Antibody Fv design against a Bacteroidota DUF814 domain-containing protein

The target was a DUF814 domain-containing protein from Bacteroidota, possibly a single domain of it. The site covered a stretch of strand near the C-terminus, along with neighbouring loops and part of a helix. All structures and binding effects here are model predictions, not experimental findings.

Target sequence: MKQPNNTRKEKEVFPFKKFIFKEYEIWVGKNAQNNDLLTQKFAHKNDLWLHAKGVSGSHTIIKHKSGKEFTNEIITVAAQIAAYYSKHKGNALAPVSYVLKKYVRKPKGATAGSVVLEREEVLLVQPKLP

Starting Fv: VH: EVKLEESGGGLVQPGGSMKLSCAASGFDFVYSVMDWVRQSPEKGLEWVAEIVNQGGGTAIHYAESVKGRFTVSRDDSKSSVYLQMNSLRAEDTGIYYCSGLFLVYWGQGTLVTVSA VL: QVVLTQSPGIMSASPGEKVTITCSASSSIRHIYWFQQKPGTSPKLWIYSTSNLASGVPARFRGSGSGTSYSLTISRMEAEDAATYYCQQYYNYPTTFGGGTKLEIK

Here is the predicted structure of the unmutated complex.
Amino acid sequence: MKQPNNTRKEKEVFPFKKFIFKEYEIWVGKNAQNNDLLTQKFAHKNDLWLHAKGVSGSHTIIKHKSGKEFTNEIITVAAQIAAYYSKHKGNALAPVSYVLKKYVRKPKGATAGSVVLEREEVLLVQPKLP
Amino acid sequence: EVKLEESGGGLVQPGGSMKLSCAASGFDFVYSVMDWVRQSPEKGLEWVAEIVNQGGGTAIHYAESVKGRFTVSRDDSKSSVYLQMNSLRAEDTGIYYCSGLFLVYWGQGTLVTVSA
Amino acid sequence: QVVLTQSPGIMSASPGEKVTITCSASSSIRHIYWFQQKPGTSPKLWIYSTSNLASGVPARFRGSGSGTSYSLTISRMEAEDAATYYCQQYYNYPTTFGGGTKLEIK
Repeated sequence: MKQPNNTRKEKEVFPFKKFIFKEYEIWVGKNAQNNDLLTQKFAHKNDLWLHAKGVSGSHTIIKHKSGKEFTNEIITVAAQIAAYYSKHKGNALAPVSYVLKKYVRKPKGATAGSVVLEREEVLLVQPKLP
Repeated sequence: EVKLEESGGGLVQPGGSMKLSCAASGFDFVYSVMDWVRQSPEKGLEWVAEIVNQGGGTAIHYAESVKGRFTVSRDDSKSSVYLQMNSLRAEDTGIYYCSGLFLVYWGQGTLVTVSA
Repeated sequence: QVVLTQSPGIMSASPGEKVTITCSASSSIRHIYWFQQKPGTSPKLWIYSTSNLASGVPARFRGSGSGTSYSLTISRMEAEDAATYYCQQYYNYPTTFGGGTKLEIK
């Protein structure tokens, strides 16, 4: 009478890396296809999008919270994370682009993880995790 | 050890053209943001142009004062960046620096003099 | 574009004096960058992202500020600190520099 049928409830698995810093959530893509999922499907227009400038790396999102500004502190932490999950990881300093998601476009036919930015803010950070 | 070496500067008449070169070594050039910055006694430091490889293509930015006259390009196989300068003006006179990794690395500069 | 105005344009300080150089932005920005340049040499990144010292920069240097007002401070002037200091912003394109502050030793 034993069926190895396992109807285990499928647990919802959060598809990204997730960091919490002072009430903000920071979400990080795991690979090129996952970056597309994060940026194109999960990120909202007022989320802050970050990526290490000029290199391959994970897309990083700071989730917007109504009534709250992105502080320099949270932007720095998220930029450090974006640099850490990039080819800048071994550099002492890394430039990181950040912009509201609404300024991030995926051109038709672009490869996985590729985007263009309509505008761009940049800061230099050390690659590191919090 | 990071090295950036500019070349190609010299004397040129107004309306003339000149091409600057910058040879880079000691860092991963293909993934580096490369910039040109110039300096004159009258204006101090002035950013000129930036070229960076990104997924999906190459991004290029120019200062408004040089748009349409200057062209930045790169050759990753030679770890080199170039600045083609056309329609030169007296106000383009200065020392031209090549800079890498978003203004972290600097070369020694090459002098451009635009004078009749 | 963001205009950066440095003050003073030129100053002198005796060894041991506290020095403050300011950089005002024409509109609010998030961070400022400082470069040191000595005659006959190229600029060097000195302070990045407002308050972080670049590698090899003496601990007597500090950066601070927010919004439209930023400063570089030297707690005790030393002869080797005589140089021209430039502020610079990466906030958006075009990236711009301040006009410079020439710091001389008395």

HC and LC mark the antibody's heavy and light chains, and residues without either label belong to the target. Numbering is sequential along each chain. Each variant was built from the baseline, meaning the best design up to that point.

The first variant combined HC Y31S, LC R30G and LC Y48E. HC Tyr31 had rested against Val55 and Lys87, and LC Tyr48, a framework residue, against Leu93 and Leu124. LC Arg30 in CDR-L1 had hydrogen-bonded to Asn72 and the Phe70 backbone, lain along Ile75 and Tyr98, and formed a salt bridge with Glu121. The variant was predicted to be much the weaker binder and was dropped. No reliable pose emerged. Removing three large contact side chains probably cost too much, although their shares could not be separated.

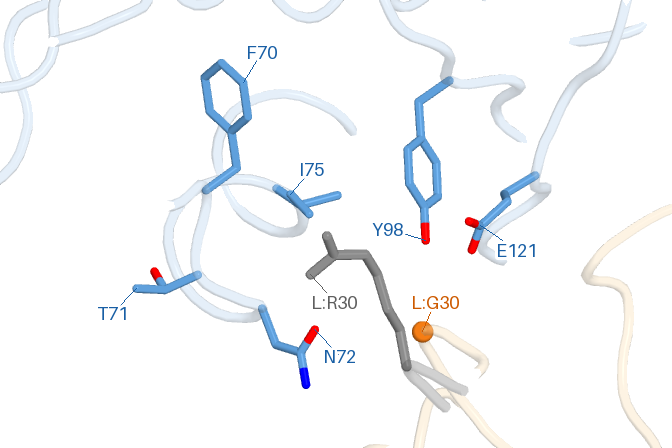
LC R30G near target Phe70, Asn72, Ile75, Tyr98 and Glu121, with the old side chain gray, the new residue orange and the target blue. Here and below, any dashes link polar atoms that lie close in one sampled model; only those that persist from model to model count as bonds in the text.

HC E50Y, LC R30V and LC Y90W came next. HC Glu50 had formed a salt bridge with Lys53, LC Arg30 had its original contacts, and LC Tyr90 had touched Val122. Set against the baseline, predicted binding was far inferior, and the variant was discarded. The model could not place it with confidence. Tyrosine and valine cannot form salt bridges, and tryptophan added bulk, so any of the three could have contributed.

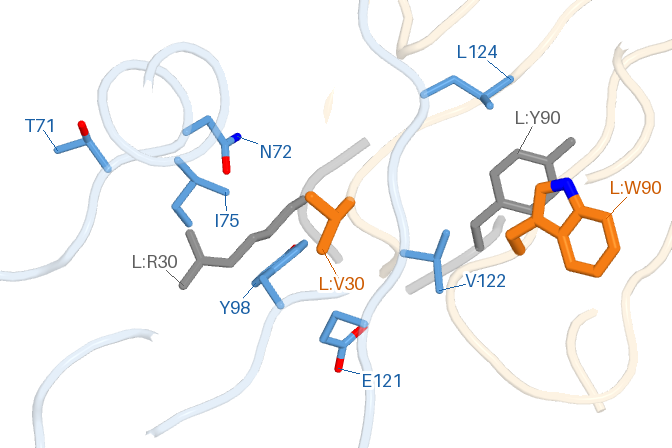
LC R30V and LC Y90W with target Asn72, Tyr98, Glu121 and Val122.

LC R30Y was then paired with LC S49F, replacing the same arginine and a CDR-L2 serine that had hydrogen-bonded to the Leu124 backbone. Predicted binding moved sharply downward, and neither mutation was kept. The pose was again uncertain. Two rigid rings may have fitted poorly where a flexible, charged side chain and a small hydroxyl group had made polar contacts.

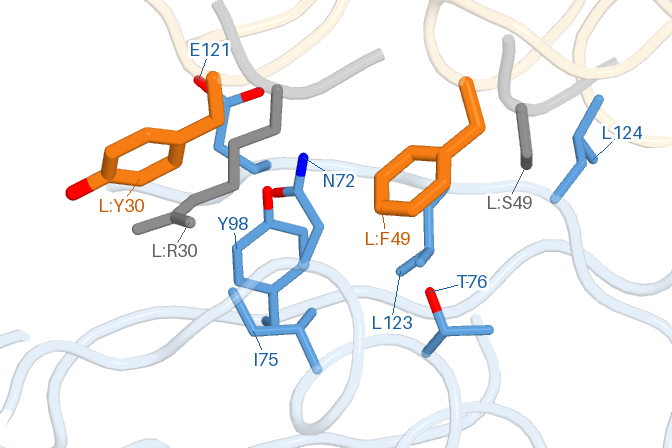
LC R30Y and LC S49F with target Asn72, Tyr98, Glu121 and Leu124.

HC F102W enlarged a CDR-H3 ring that had contacted Lys53, Pro95 and Val122. Binding held roughly steady, per the model, so phenylalanine stayed. Tryptophan kept Pro95 and Val122 and reached Leu124 in place of Lys53, apparently an even trade.

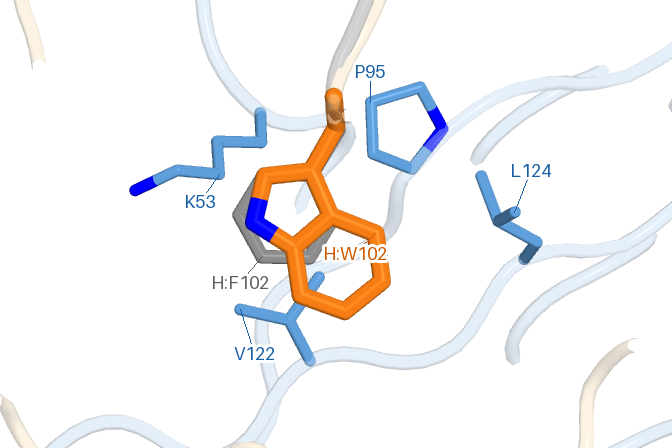
HC F102W among target Lys53, Pro95, Val122 and Leu124.

LC Y48D altered only the framework tyrosine beside Leu93 and Leu124. The variant was predicted to bind far less strongly and was rejected. It had no dependable pose. A short carboxylate is a poor partner for leucines, so losing this hydrophobic cover was the likely cause. The similar LC Y48E might therefore have been enough to explain the first result.

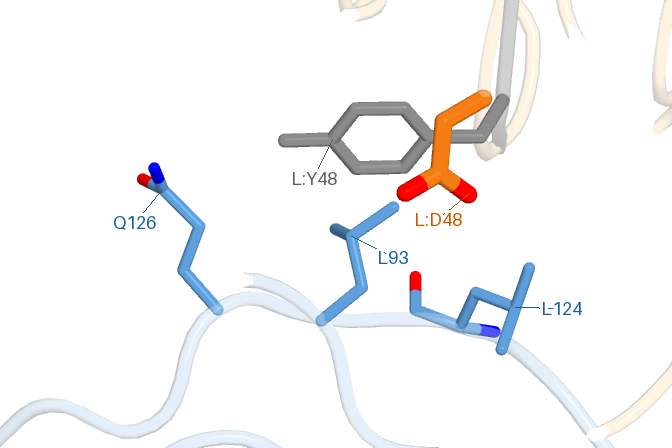
LC Y48D, drawn on the baseline structure, with target Leu93, Leu124 and Gln126.

LC Y93W replaced a CDR-L3 tyrosine that had hydrogen-bonded to Lys53 and leaned on Glu120. In the model it performed on par with the baseline and was not adopted. Tryptophan only grazed Glu120, and both the Lys53 hydrogen bond and the LC Arg30 salt bridge disappeared. Neither interaction seemed essential.

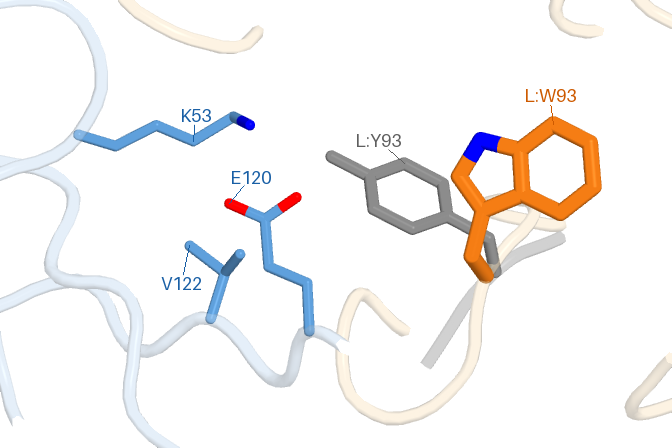
LC Y93W with target Lys53, Glu120 and Val122.

LC Y91K changed another CDR-L3 tyrosine, which had lain against Glu121 and hydrogen-bonded to it. This variant was the stronger predicted binder and became the baseline. Lysine stayed against Glu121 without the hydrogen bond, and LC Arg30 lost its salt bridge. The contacts alone did not explain the gain, though a positive charge may have suited the acidic Glu120 and Glu121.

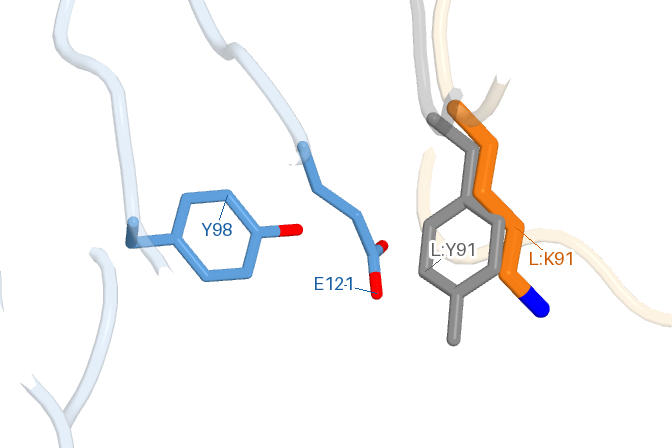
LC Y91K beside target Tyr98 and Glu121.

HC G56D and LC Y90F were introduced together. HC Gly56 in CDR-H2 had made no consistent contact, while LC Tyr90 had touched Val122. Computed binding was superior to the baseline, and both were carried forward. The aspartate hydrogen-bonded to Ser114 and to the side chain and backbone of Thr111. The phenylalanine lay against Glu120, Glu121 and Val122. Either the new polar attachment or the broader ring contact could have supplied the gain.

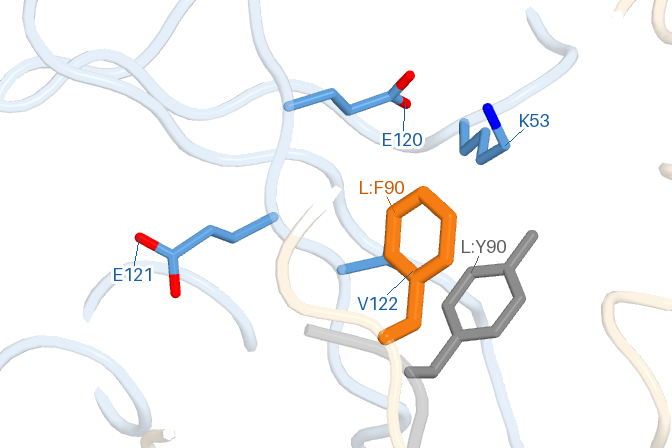
LC Y90F with target Lys53, Glu120, Glu121 and Val122.

The next variant carried HC V52Q, HC F102S and LC Y33V. HC Val52 had skimmed Lys53 and Gly54, and HC Phe102 had by now spanned Lys53, Pro95, Val122 and Leu124. LC Tyr33 had touched Leu124 and hydrogen-bonded to its backbone. Predicted binding showed no clear movement, and the baseline stood. Serine retained only Pro95, and the new valine had no lasting contact. However, glutamine hydrogen-bonded to the Gly54 backbone, LC Leu45 reached Leu124, and LC Phe90 gave up Glu121 but gained a backbone hydrogen bond with Val122. These gains may have offset the losses.

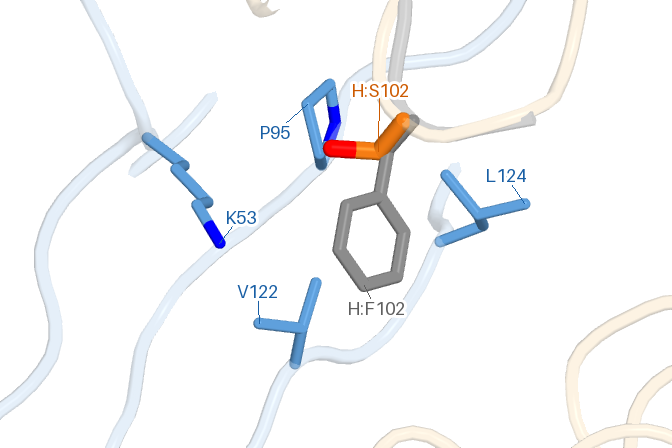
HC F102S with target Lys53, Pro95, Val122 and Leu124.

HC V30S and HC Y31L were combined with the reversion LC K91Y. HC Val30 had brushed Gly54, HC Tyr31 had met Val55 and Lys87, and LC Lys91 had met Glu121. Binding dropped, per the model, and the set was left behind. Serine made no steady contact, while leucine and tyrosine kept their predecessors' partners. LC Arg30 regained its salt bridge, but HC Asp56 lost Thr111. Undoing the favorable lysine was a plausible cause, though it was not isolated here.

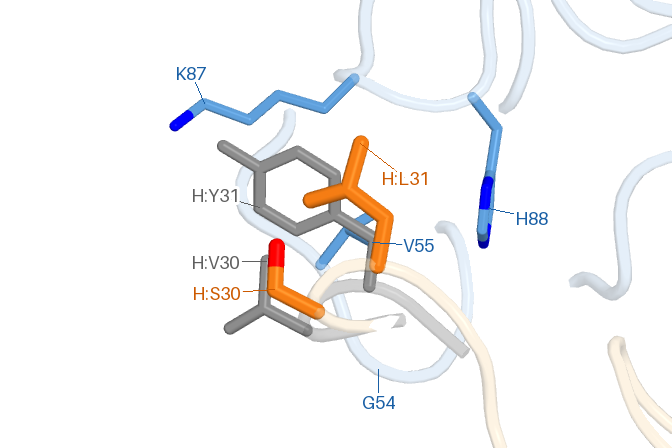
HC Y31L and HC V30S near target Gly54, Val55, Lys87 and His88.

HC V33Y, HC V52Y and HC F102Y placed tyrosines at three positions that had all touched Lys53. HC Val52 had done so only lightly, and HC Phe102 had also covered Pro95, Val122 and Leu124. The variant was expected to bind much less strongly and was abandoned. HC Tyr33 contacted Lys53 and Gly54, HC Tyr52 found no stable partner, and HC Tyr102 held only Lys53 and Pro95. Despite some new contacts elsewhere, the HC Glu50 salt bridge and the HC Asp56 hydrogen bonds to Thr111 were lost, suggesting crowding around Lys53.

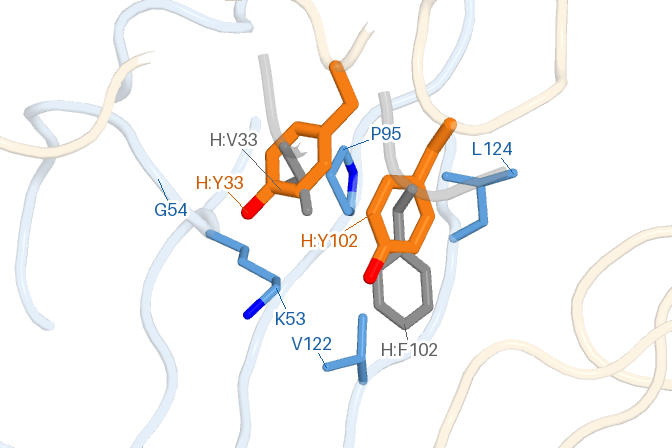
HC F102Y and HC V33Y with target Lys53, Gly54, Pro95 and Val122.

LC S49H substituted the serine bonded to the Leu124 backbone. It performed worse than the baseline in the prediction, so serine remained. Histidine hydrogen-bonded to Thr76 and touched Leu123, but the backbone bond was gone and LC Tyr48 lost Leu124. The larger side chain probably disturbed the fit along this strand, as phenylalanine may have done earlier.

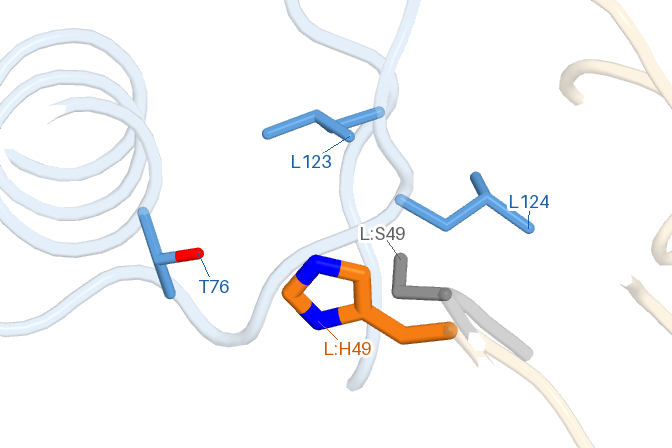
LC S49H with target Thr76, Leu123 and Leu124.

HC Y31D, HC G55P and LC H31F followed. HC Tyr31 had contacted Val55 and Lys87, HC Gly55 had grazed Ser114, and LC His31 had touched Leu123. This was the stronger binder in the model and became the baseline. Aspartate kept both partners and added a salt bridge with Lys87, proline settled against Ser114, and phenylalanine covered Asn72, Ile75, Tyr98 and Leu123. HC Phe102 lost Lys53. Charge pairing, a stiffer loop and better hydrophobic burial were all possible contributors.

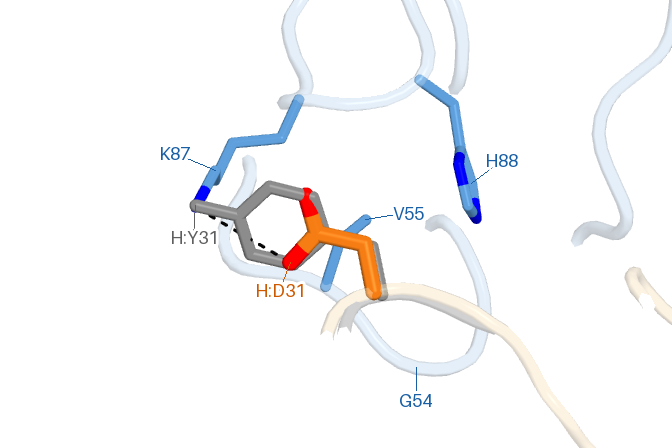
HC Y31D near target Gly54, Val55, Lys87 and His88.

LC R30K and LC F31I changed the adjacent CDR-L1 residues, which together had engaged Phe70, Asn72, Ile75, Tyr98 and Leu123. Modelled binding was inferior to the baseline, and both were declined. Lysine kept Ile75, Tyr98 and the main-chain bond to Asn72, but lost arginine's other hydrogen bonds to Phe70 and Asn72. Isoleucine reached only Leu123. Positive charge and hydrophobicity were both preserved, so the guanidinium group, the ring's broad face or both probably mattered.

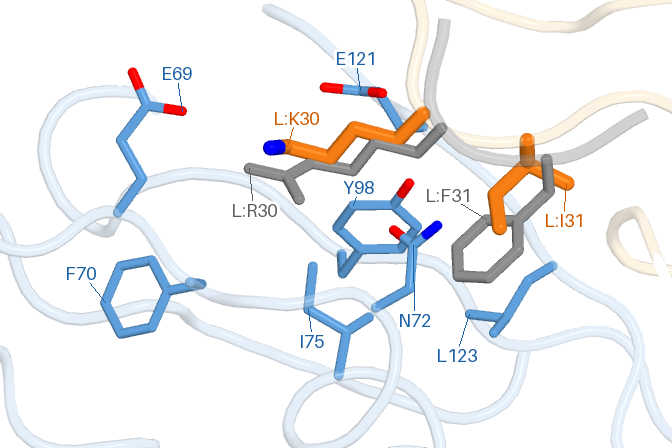
LC R30K and LC F31I with target Phe70, Asn72, Ile75, Tyr98 and Leu123.

Another variant joined HC D56T, HC V104I and LC K91R. HC Asp56 had hydrogen-bonded to Thr111 and Ser114, HC Val104 had touched Leu124, and LC Lys91 had touched Glu121. Predicted binding moved neither up nor down, leaving the baseline in place. Threonine contacted Ser114 without those bonds, and HC Pro55 lost Ser114. Isoleucine added Leu93, while arginine kept a positive charge beside Glu121. Either the aspartate's bonds were dispensable or the other mutations compensated.

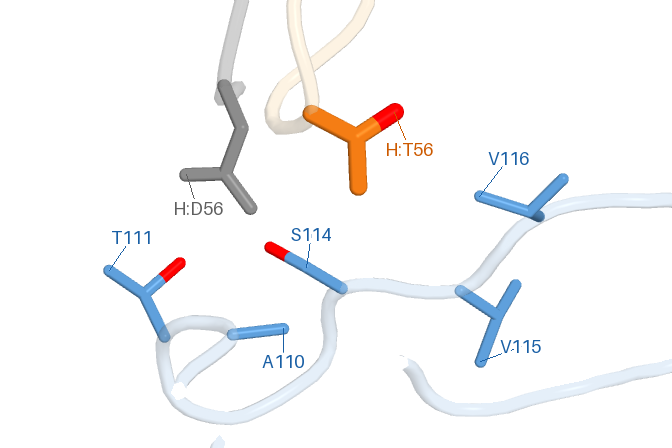
HC D56T with target Ala110, Thr111 and Ser114.

HC D31G removed the side chain that had touched Val55 and formed a salt bridge with Lys87. Binding held about steady, per the model, and aspartate was retained. Glycine made only glancing contacts with Lys53, Gly54, Val55 and His88, while HC Phe102 regained Lys53. The salt bridge evidently added little, which pointed to HC G55P, LC H31F or both for the earlier gain.

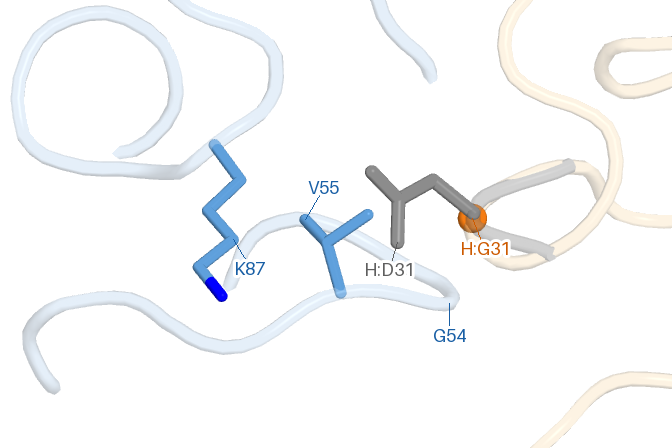
HC D31G near target Gly54, Val55 and Lys87.

The best design overall carried HC Y31D, G55P and G56D with LC H31F, Y90F and Y91K. It was predicted to bind far better than the starting Fv, with a confidently modelled interface.

Final Fv: VH: EVKLEESGGGLVQPGGSMKLSCAASGFDFVDSVMDWVRQSPEKGLEWVAEIVNQPDGTAIHYAESVKGRFTVSRDDSKSSVYLQMNSLRAEDTGIYYCSGLFLVYWGQGTLVTVSA VL: QVVLTQSPGIMSASPGEKVTITCSASSSIRFIYWFQQKPGTSPKLWIYSTSNLASGVPARFRGSGSGTSYSLTISRMEAEDAATYYCQQFKNYPTTFGGGTKLEIK

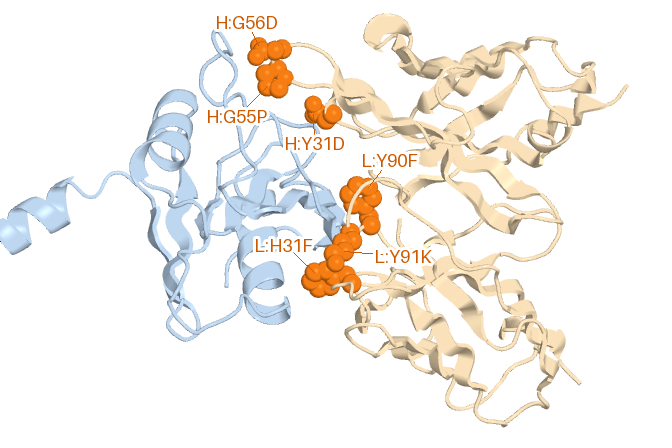
The final complex, with the target pale blue, the binder pale orange and side chains that differ from the start shown as orange spheres.

The predictions favored a light chain fitted closely to the target from Glu121 to Leu124. The clearest preferences, from single mutations, were tyrosine over aspartate at LC 48 against Leu93 and Leu124, a small serine at LC 49 for the Leu124 backbone, and positively charged lysine at LC 91 beside Glu121. Combined mutations supported LC Arg30 for hydrogen bonding to Phe70 and Asn72, LC Phe31 over Ile75, Tyr98 and Leu123, and LC Phe90 against Val122.

On the heavy chain, the predictions favored keeping HC Glu50 paired with Lys53 and, less certainly, HC Pro55 and HC Asp56 against the loop bearing Thr111 and Ser114. HC 31, HC 102 and LC 93 tolerated some change. The choices to avoid were an acid at LC 48, a ring at LC 49, several bulky rings around Lys53, and replacement of LC Arg30, although that last change was never tested alone.